A lysine beside an aspartate, in a short loop between strands, marks the site on this target, a bacterial DUF5666 domain-containing protein. The binder is an antibody Fv. Every structure and outcome here is computed rather than measured.

Target sequence: MKRLQGVITFKDIGRGTWEFLSKDGQRYEIVGGDESLYQDGQQVTIRGNILKDAMSAGNIGPIFEVQSIED

Starting design: VH: EVQLVESGGGLVQPGGSLRLSCAASGFTIDDWAVHWVRQAPGKGLEWVASILTEADSIYYADSVKGRFTISADTSKNTAYLQMNSLRAEDTAVYYCARIEIDDEGHIWFAYWGQGTLVTVSS VL: DIQMTQSPSSLSASVGDRVTITCRASQSISNNLAWYQQKPGKAPKLLIYSASSLQSGVPSRFSGSRSGTDFTLTISSLQPEDFATYYCQQFYTIPFTFGQGTKVEIK

Numbering is sequential along each chain and follows no antibody scheme. At the start, the heavy chain surrounds that pair, target Lys23 and Asp24, while both chains hydrogen-bond to target Arg27. Each trial modifies the best design so far and is compared with it.

Q: What do heavy-chain Ile101Glu and Glu104Tyr do to the starting design?

A: They are predicted to diminish binding sharply and are discarded. In CDR-H3, Ile101 rests against target Lys23, while Glu104 only grazes target Thr9 and Lys11. The variant cannot be placed reliably, so its contacts are unknown. Lysine's hydrocarbon stem may prefer a nonpolar neighbour, but either substitution could be responsible.

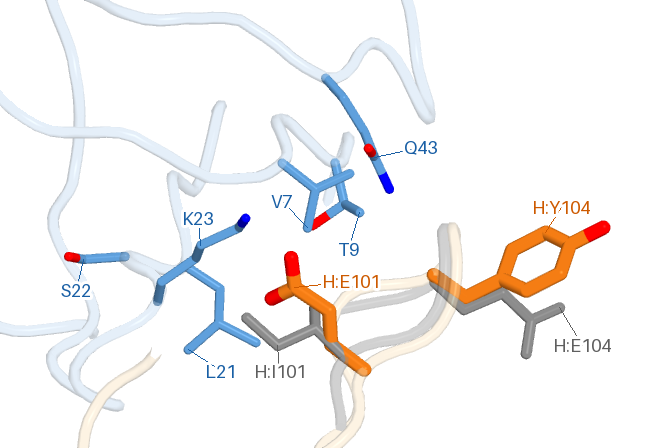
Heavy-chain Ile101Glu and Glu104Tyr near target Thr9 and Lys23, with old side chains gray, new ones orange and target residues blue. These views use one predicted model apiece and draw its polar contacts as dashes; the description keeps to bonds found in a majority of the models.

Q: What follows from heavy-chain Leu52His with light-chain Asn32Arg?

A: This pair is also predicted to diminish binding greatly. Heavy-chain Leu52 in CDR-H2 lies against target Lys23 and Asp24, and light-chain Asn32 in CDR-L1 hydrogen-bonds to target Arg27. No dependable complex emerges afterward. Histidine may fit the loop poorly, or the new arginine may repel the target's.

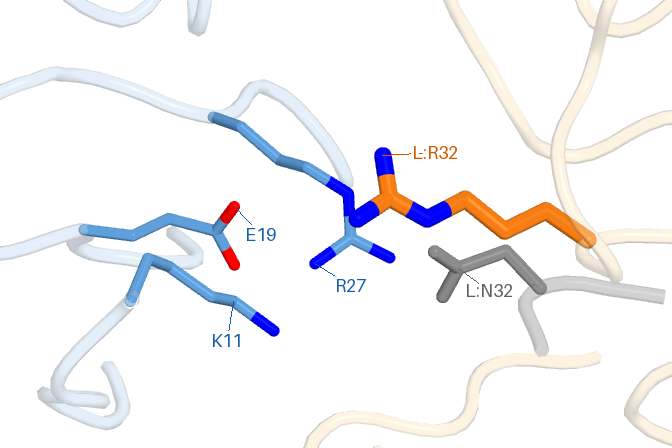
Light-chain Asn32Arg beside target Lys11, Glu19 and Arg27.

Q: How do heavy-chain Ile99Thr and Asp102Val fare in CDR-H3?

A: They are predicted to diminish binding. The smaller threonine hardly reaches target Lys23, which isoleucine packs against, and valine loses aspartate's faint touch on target Val7. Heavy-chain Ile101 also leaves the lysine, although heavy-chain Glu54 gains a salt bridge to it. That charge pair apparently cannot replace the lost packing.

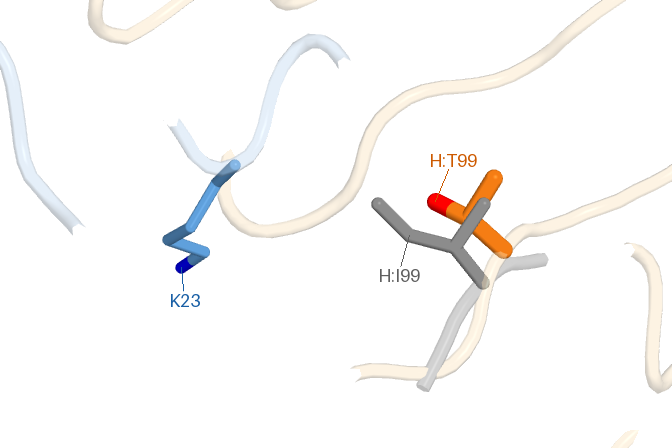
Heavy-chain Ile99Thr next to target Lys23.

Q: What does heavy-chain Ser50Asn do on its own?

A: It is predicted to leave binding about unchanged, so the starting design stays. This CDR-H2 serine just brushes target Asp24, whereas asparagine hydrogen-bonds to that residue's backbone. Meanwhile heavy-chain Tyr59 loses its hydrogen bond and packing with the same aspartate, so gain and loss plausibly cancel.

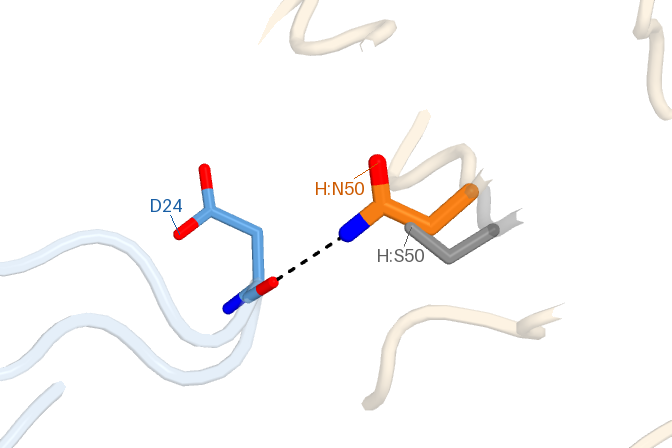
Heavy-chain Ser50Asn next to target Asp24.

Q: What happens with heavy-chain Ile101Met and Asp102Asn?

A: The pair is predicted to boost binding, and both are carried forward. Methionine keeps isoleucine's contact with target Lys23 and extends to target Val7 and Leu21. Asparagine, like aspartate, only skims that valine, and heavy-chain Asp103 now meets target Gly41. A flexible nonpolar chain covering the hydrophobic strand surface is a likely explanation, though neither substitution is tested alone.

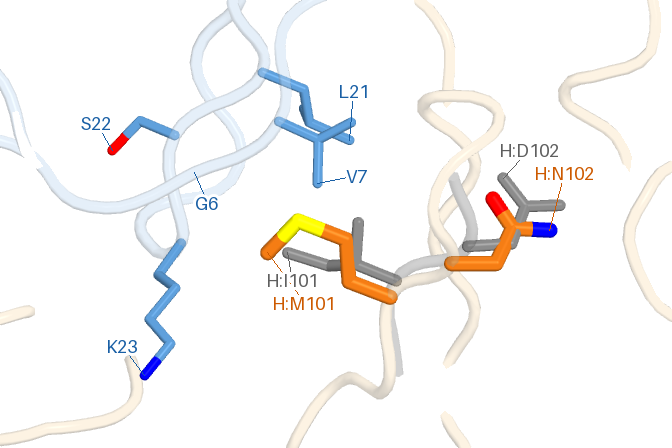
Heavy-chain Ile101Met and Asp102Asn with target Val7, Leu21 and Lys23.

Q: How does the design respond to light-chain Tyr92Val and Phe96Asp?

A: These CDR-L3 substitutions are predicted to diminish binding. Valine keeps the backbone hydrogen bond to target Arg27 but lacks tyrosine's packing, and aspartate gives up phenylalanine's contact with target Gly25. Heavy-chain contacts with target Gln5, Val7 and Asp24 also go. Glycine leaves the backbone exposed, which probably suits a flat ring better than a short charged group.

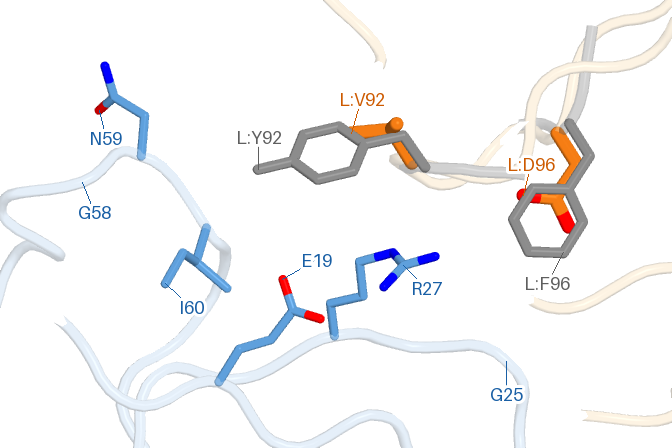
Light-chain Tyr92Val and Phe96Asp near target Gly25 and Arg27.

Q: What is the effect of light-chain Asn32Ser?

A: Predicted binding holds about level, and the substitution is not kept. Serine hydrogen-bonds to target Arg27 just as asparagine does, and heavy-chain Glu54 adds packing against target Gln5. Either small polar side chain seems adequate here.

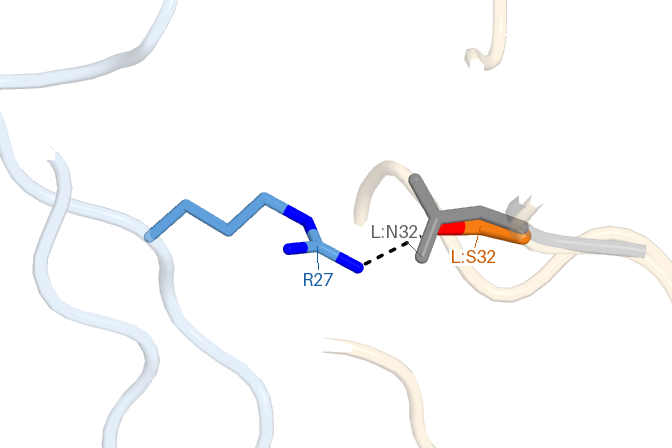
Light-chain Asn32Ser beside target Arg27.

Q: What comes of heavy-chain Asp31Leu and Glu54Thr?

A: They are predicted to diminish binding severely. Asp31 in CDR-H1 scarcely meets target Lys23, but Glu54 in CDR-H2 forms a salt bridge with target Arg3 and a hydrogen bond with target Gln5. The variant has no trustworthy bound arrangement. Short, neutral threonine cannot form that bridge, which may contribute.

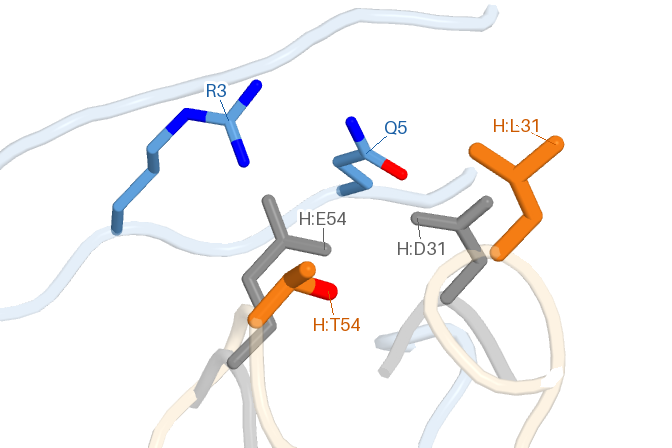
Heavy-chain Asp31Leu and Glu54Thr with target Arg3 and Gln5.

Q: How does heavy-chain Asp103Leu with light-chain Tyr92Glu compare?

A: Together they are predicted to boost binding, and both join the best design so far. Heavy-chain residue 103 shifts its packing from target Gly41 to Gln43. Light-chain Glu92 retains the backbone hydrogen bond to target Arg27 and replaces ring packing with a salt bridge, despite lying near the like charge of target Glu19. Either new contact could explain the gain.

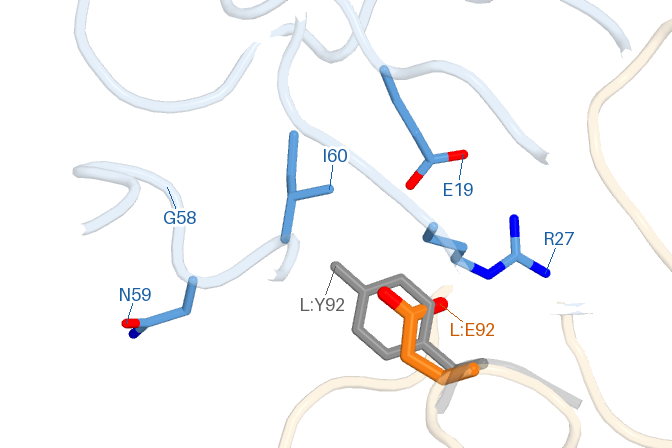
Light-chain Tyr92Glu near target Glu19 and Arg27.

Q: What about heavy-chain Gly105Trp and Ile107Gln?

A: This trial is predicted to diminish binding steeply. In CDR-H3, the Gly105 backbone hydrogen-bonds to target Arg27 and Ile107 sits against target Leu21. The altered Fv cannot be positioned with confidence. Tryptophan may crowd the loop, or polar glutamine may be a poor partner for the leucine.

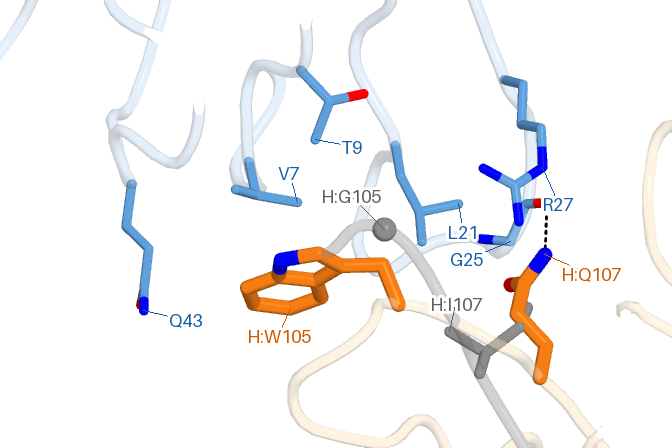
Heavy-chain Gly105Trp and Ile107Gln near target Leu21 and Arg27.

Q: What results from heavy-chain Leu52Ile?

A: The substitution is predicted to diminish binding. Both isomers contact target Lys23 and Asp24, so the direct contacts do not explain it. Elsewhere, heavy-chain Tyr59 gains packing with target Gln26, while heavy-chain Asp31 loses a backbone hydrogen bond to target Lys23. Branching nearer the backbone may nudge the neighbouring loops.

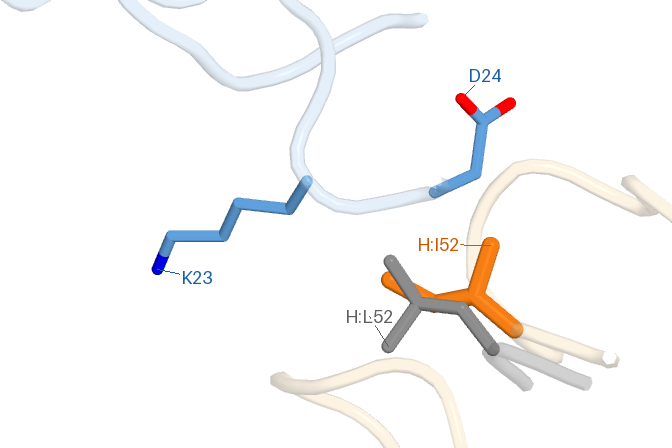
Heavy-chain Leu52Ile beside target Lys23 and Asp24.

Q: How does light-chain Asn32Trp fare?

A: It is predicted to diminish binding. The ring trades a hydrogen bond to target Arg27 for packing against that arginine and target Lys11, and the heavy-chain Glu104 backbone also bonds to this lysine. However, heavy-chain Asp31 loses its bond to target Lys23, and heavy-chain Tyr59 releases target Asp24. Since serine is tolerated, bulk here may shift the Fv away from the central loop.

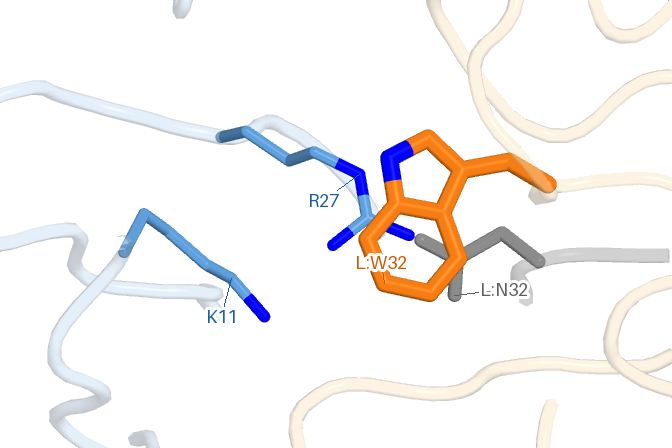
Light-chain Asn32Trp with target Lys11 and Arg27.

Q: What do heavy-chain Leu103His and His106Leu do?

A: They are predicted to diminish binding by a wide margin. His103 still lies against target Gln43, and residue 106 keeps a glancing contact with target Leu21 while losing one with target Arg27. Heavy-chain Asp31 loses its bond to target Lys23, but heavy-chain Tyr59 gains contacts with target Gln26 and Tyr28. These modest changes leave so large a drop unexplained.

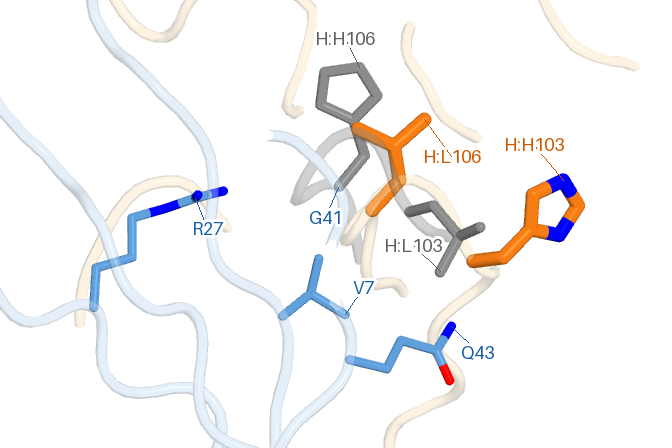
Heavy-chain Leu103His and His106Leu near target Arg27 and Gln43.

Q: What happens with heavy-chain Asp31Tyr and Asn102Thr?

A: The combination is predicted to diminish binding. Residue 31 exchanges its backbone hydrogen bond to target Lys23 for packing against target Gln5, while residue 102 stays at the fringe of target Val7. Heavy-chain Met101 slips off that valine, and light-chain Glu92 loses both its salt bridge to target Arg27 and its proximity to target Glu19. The effect may therefore spread across the interface.

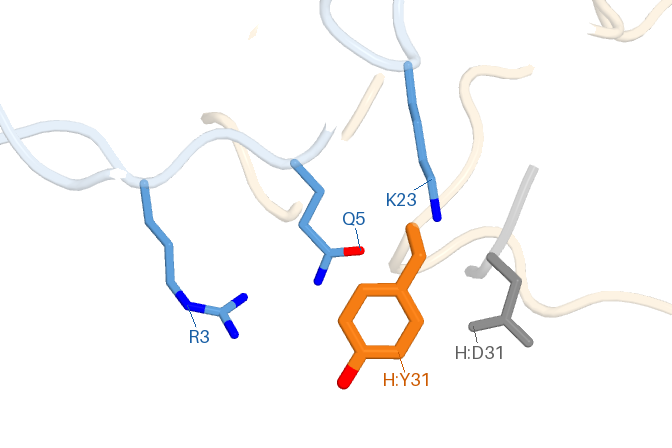
Heavy-chain Asp31Tyr with target Arg3, Gln5 and Lys23.

Q: What is the effect of heavy-chain Ile107Pro?

A: Proline is predicted to boost binding and is carried forward. Like isoleucine, it rests on target Leu21. Heavy-chain Ala33 gains a backbone-to-backbone hydrogen bond with target Lys23, and heavy-chain Asp31 switches its bonding from that lysine to target Gln5. Heavy-chain Tyr59 moves its hydrogen bond from target Asp24 to Gln26, and heavy-chain Ser57 stops packing against the aspartate. Proline's ring may stiffen CDR-H3 and reseat the Fv while preserving nonpolar contact.

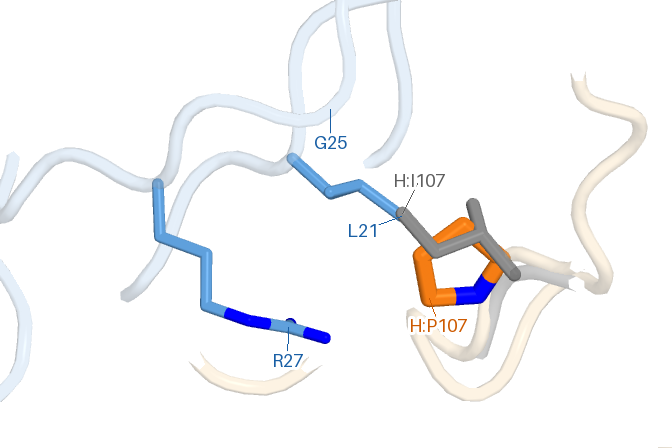
Heavy-chain Ile107Pro near target Leu21, Gly25 and Arg27.

Q: What follows from heavy-chain Leu103Pro with light-chain Ile94Asp?

A: These are predicted to diminish binding drastically. Proline gives up leucine's packing against target Gln43 and merely brushes target Val7, Thr9 and Gly41. In CDR-L3, aspartate hardly reaches target Gln26, which isoleucine covers. Heavy-chain hydrogen bonds to target Lys2 and Gln26 disappear, although heavy-chain Ser57 regains packing with target Asp24. Lost nonpolar contact at either position could contribute.

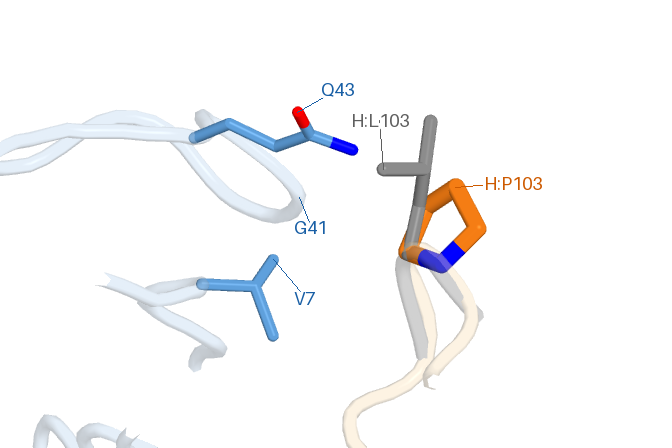
Heavy-chain Leu103Pro near target Val7, Gly41 and Gln43.

The best design overall carries heavy-chain Ile101Met, Asp102Asn, Asp103Leu and Ile107Pro, plus light-chain Tyr92Glu. Together they are predicted to boost binding greatly over the start, with a confidently modelled interface.

Final design: VH: EVQLVESGGGLVQPGGSLRLSCAASGFTIDDWAVHWVRQAPGKGLEWVASILTEADSIYYADSVKGRFTISADTSKNTAYLQMNSLRAEDTAVYYCARIEMNLEGHPWFAYWGQGTLVTVSS VL: DIQMTQSPSSLSASVGDRVTITCRASQSISNNLAWYQQKPGKAPKLLIYSASSLQSGVPSRFSGSRSGTDFTLTISSLQPEDFATYYCQQFETIPFTFGQGTKVEIK

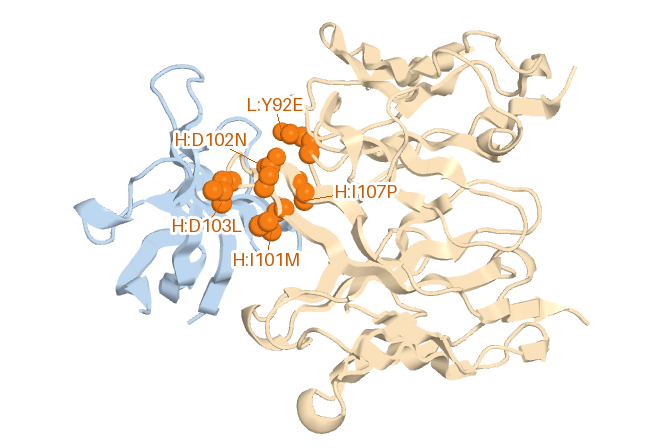
The whole final complex, with the target pale blue, the binder pale orange and side chains that differ from the start as orange spheres.

The predictions favor a binder that wraps target Lys23 and Asp24 in nonpolar side chains, here heavy-chain Trp32, Ala33, Leu52 and Ile99, with hydrogen bonds to the aspartate from heavy-chain His35 and Ser57. Along the strands, they favor flexible heavy-chain Met101 over target Val7 and Leu21, compact heavy-chain Pro107 on that leucine, and heavy-chain Leu103 against target Gln43. Of the retained substitutions, only the proline is tested alone.

The target's arginines appear to want polar partners. Target Arg3 pairs with acidic heavy-chain Glu54. Target Arg27 takes backbone hydrogen bonds from heavy-chain Gly105 and light-chain Phe91 and Glu92, and suits a small polar side chain at light-chain 32. Nonpolar light-chain Ile94 and Phe96 cover target Gln26 and Gly25, respectively.

The predictions disfavor bulk at light-chain 32 and isoleucine at heavy-chain 52. Less certainly, because the evidence comes from paired substitutions, they argue against making the nonpolar contacts at heavy-chain 99, 101 and 107 or light-chain 94 and 96 polar, enlarging heavy-chain Gly105, or removing the charge of heavy-chain Glu54.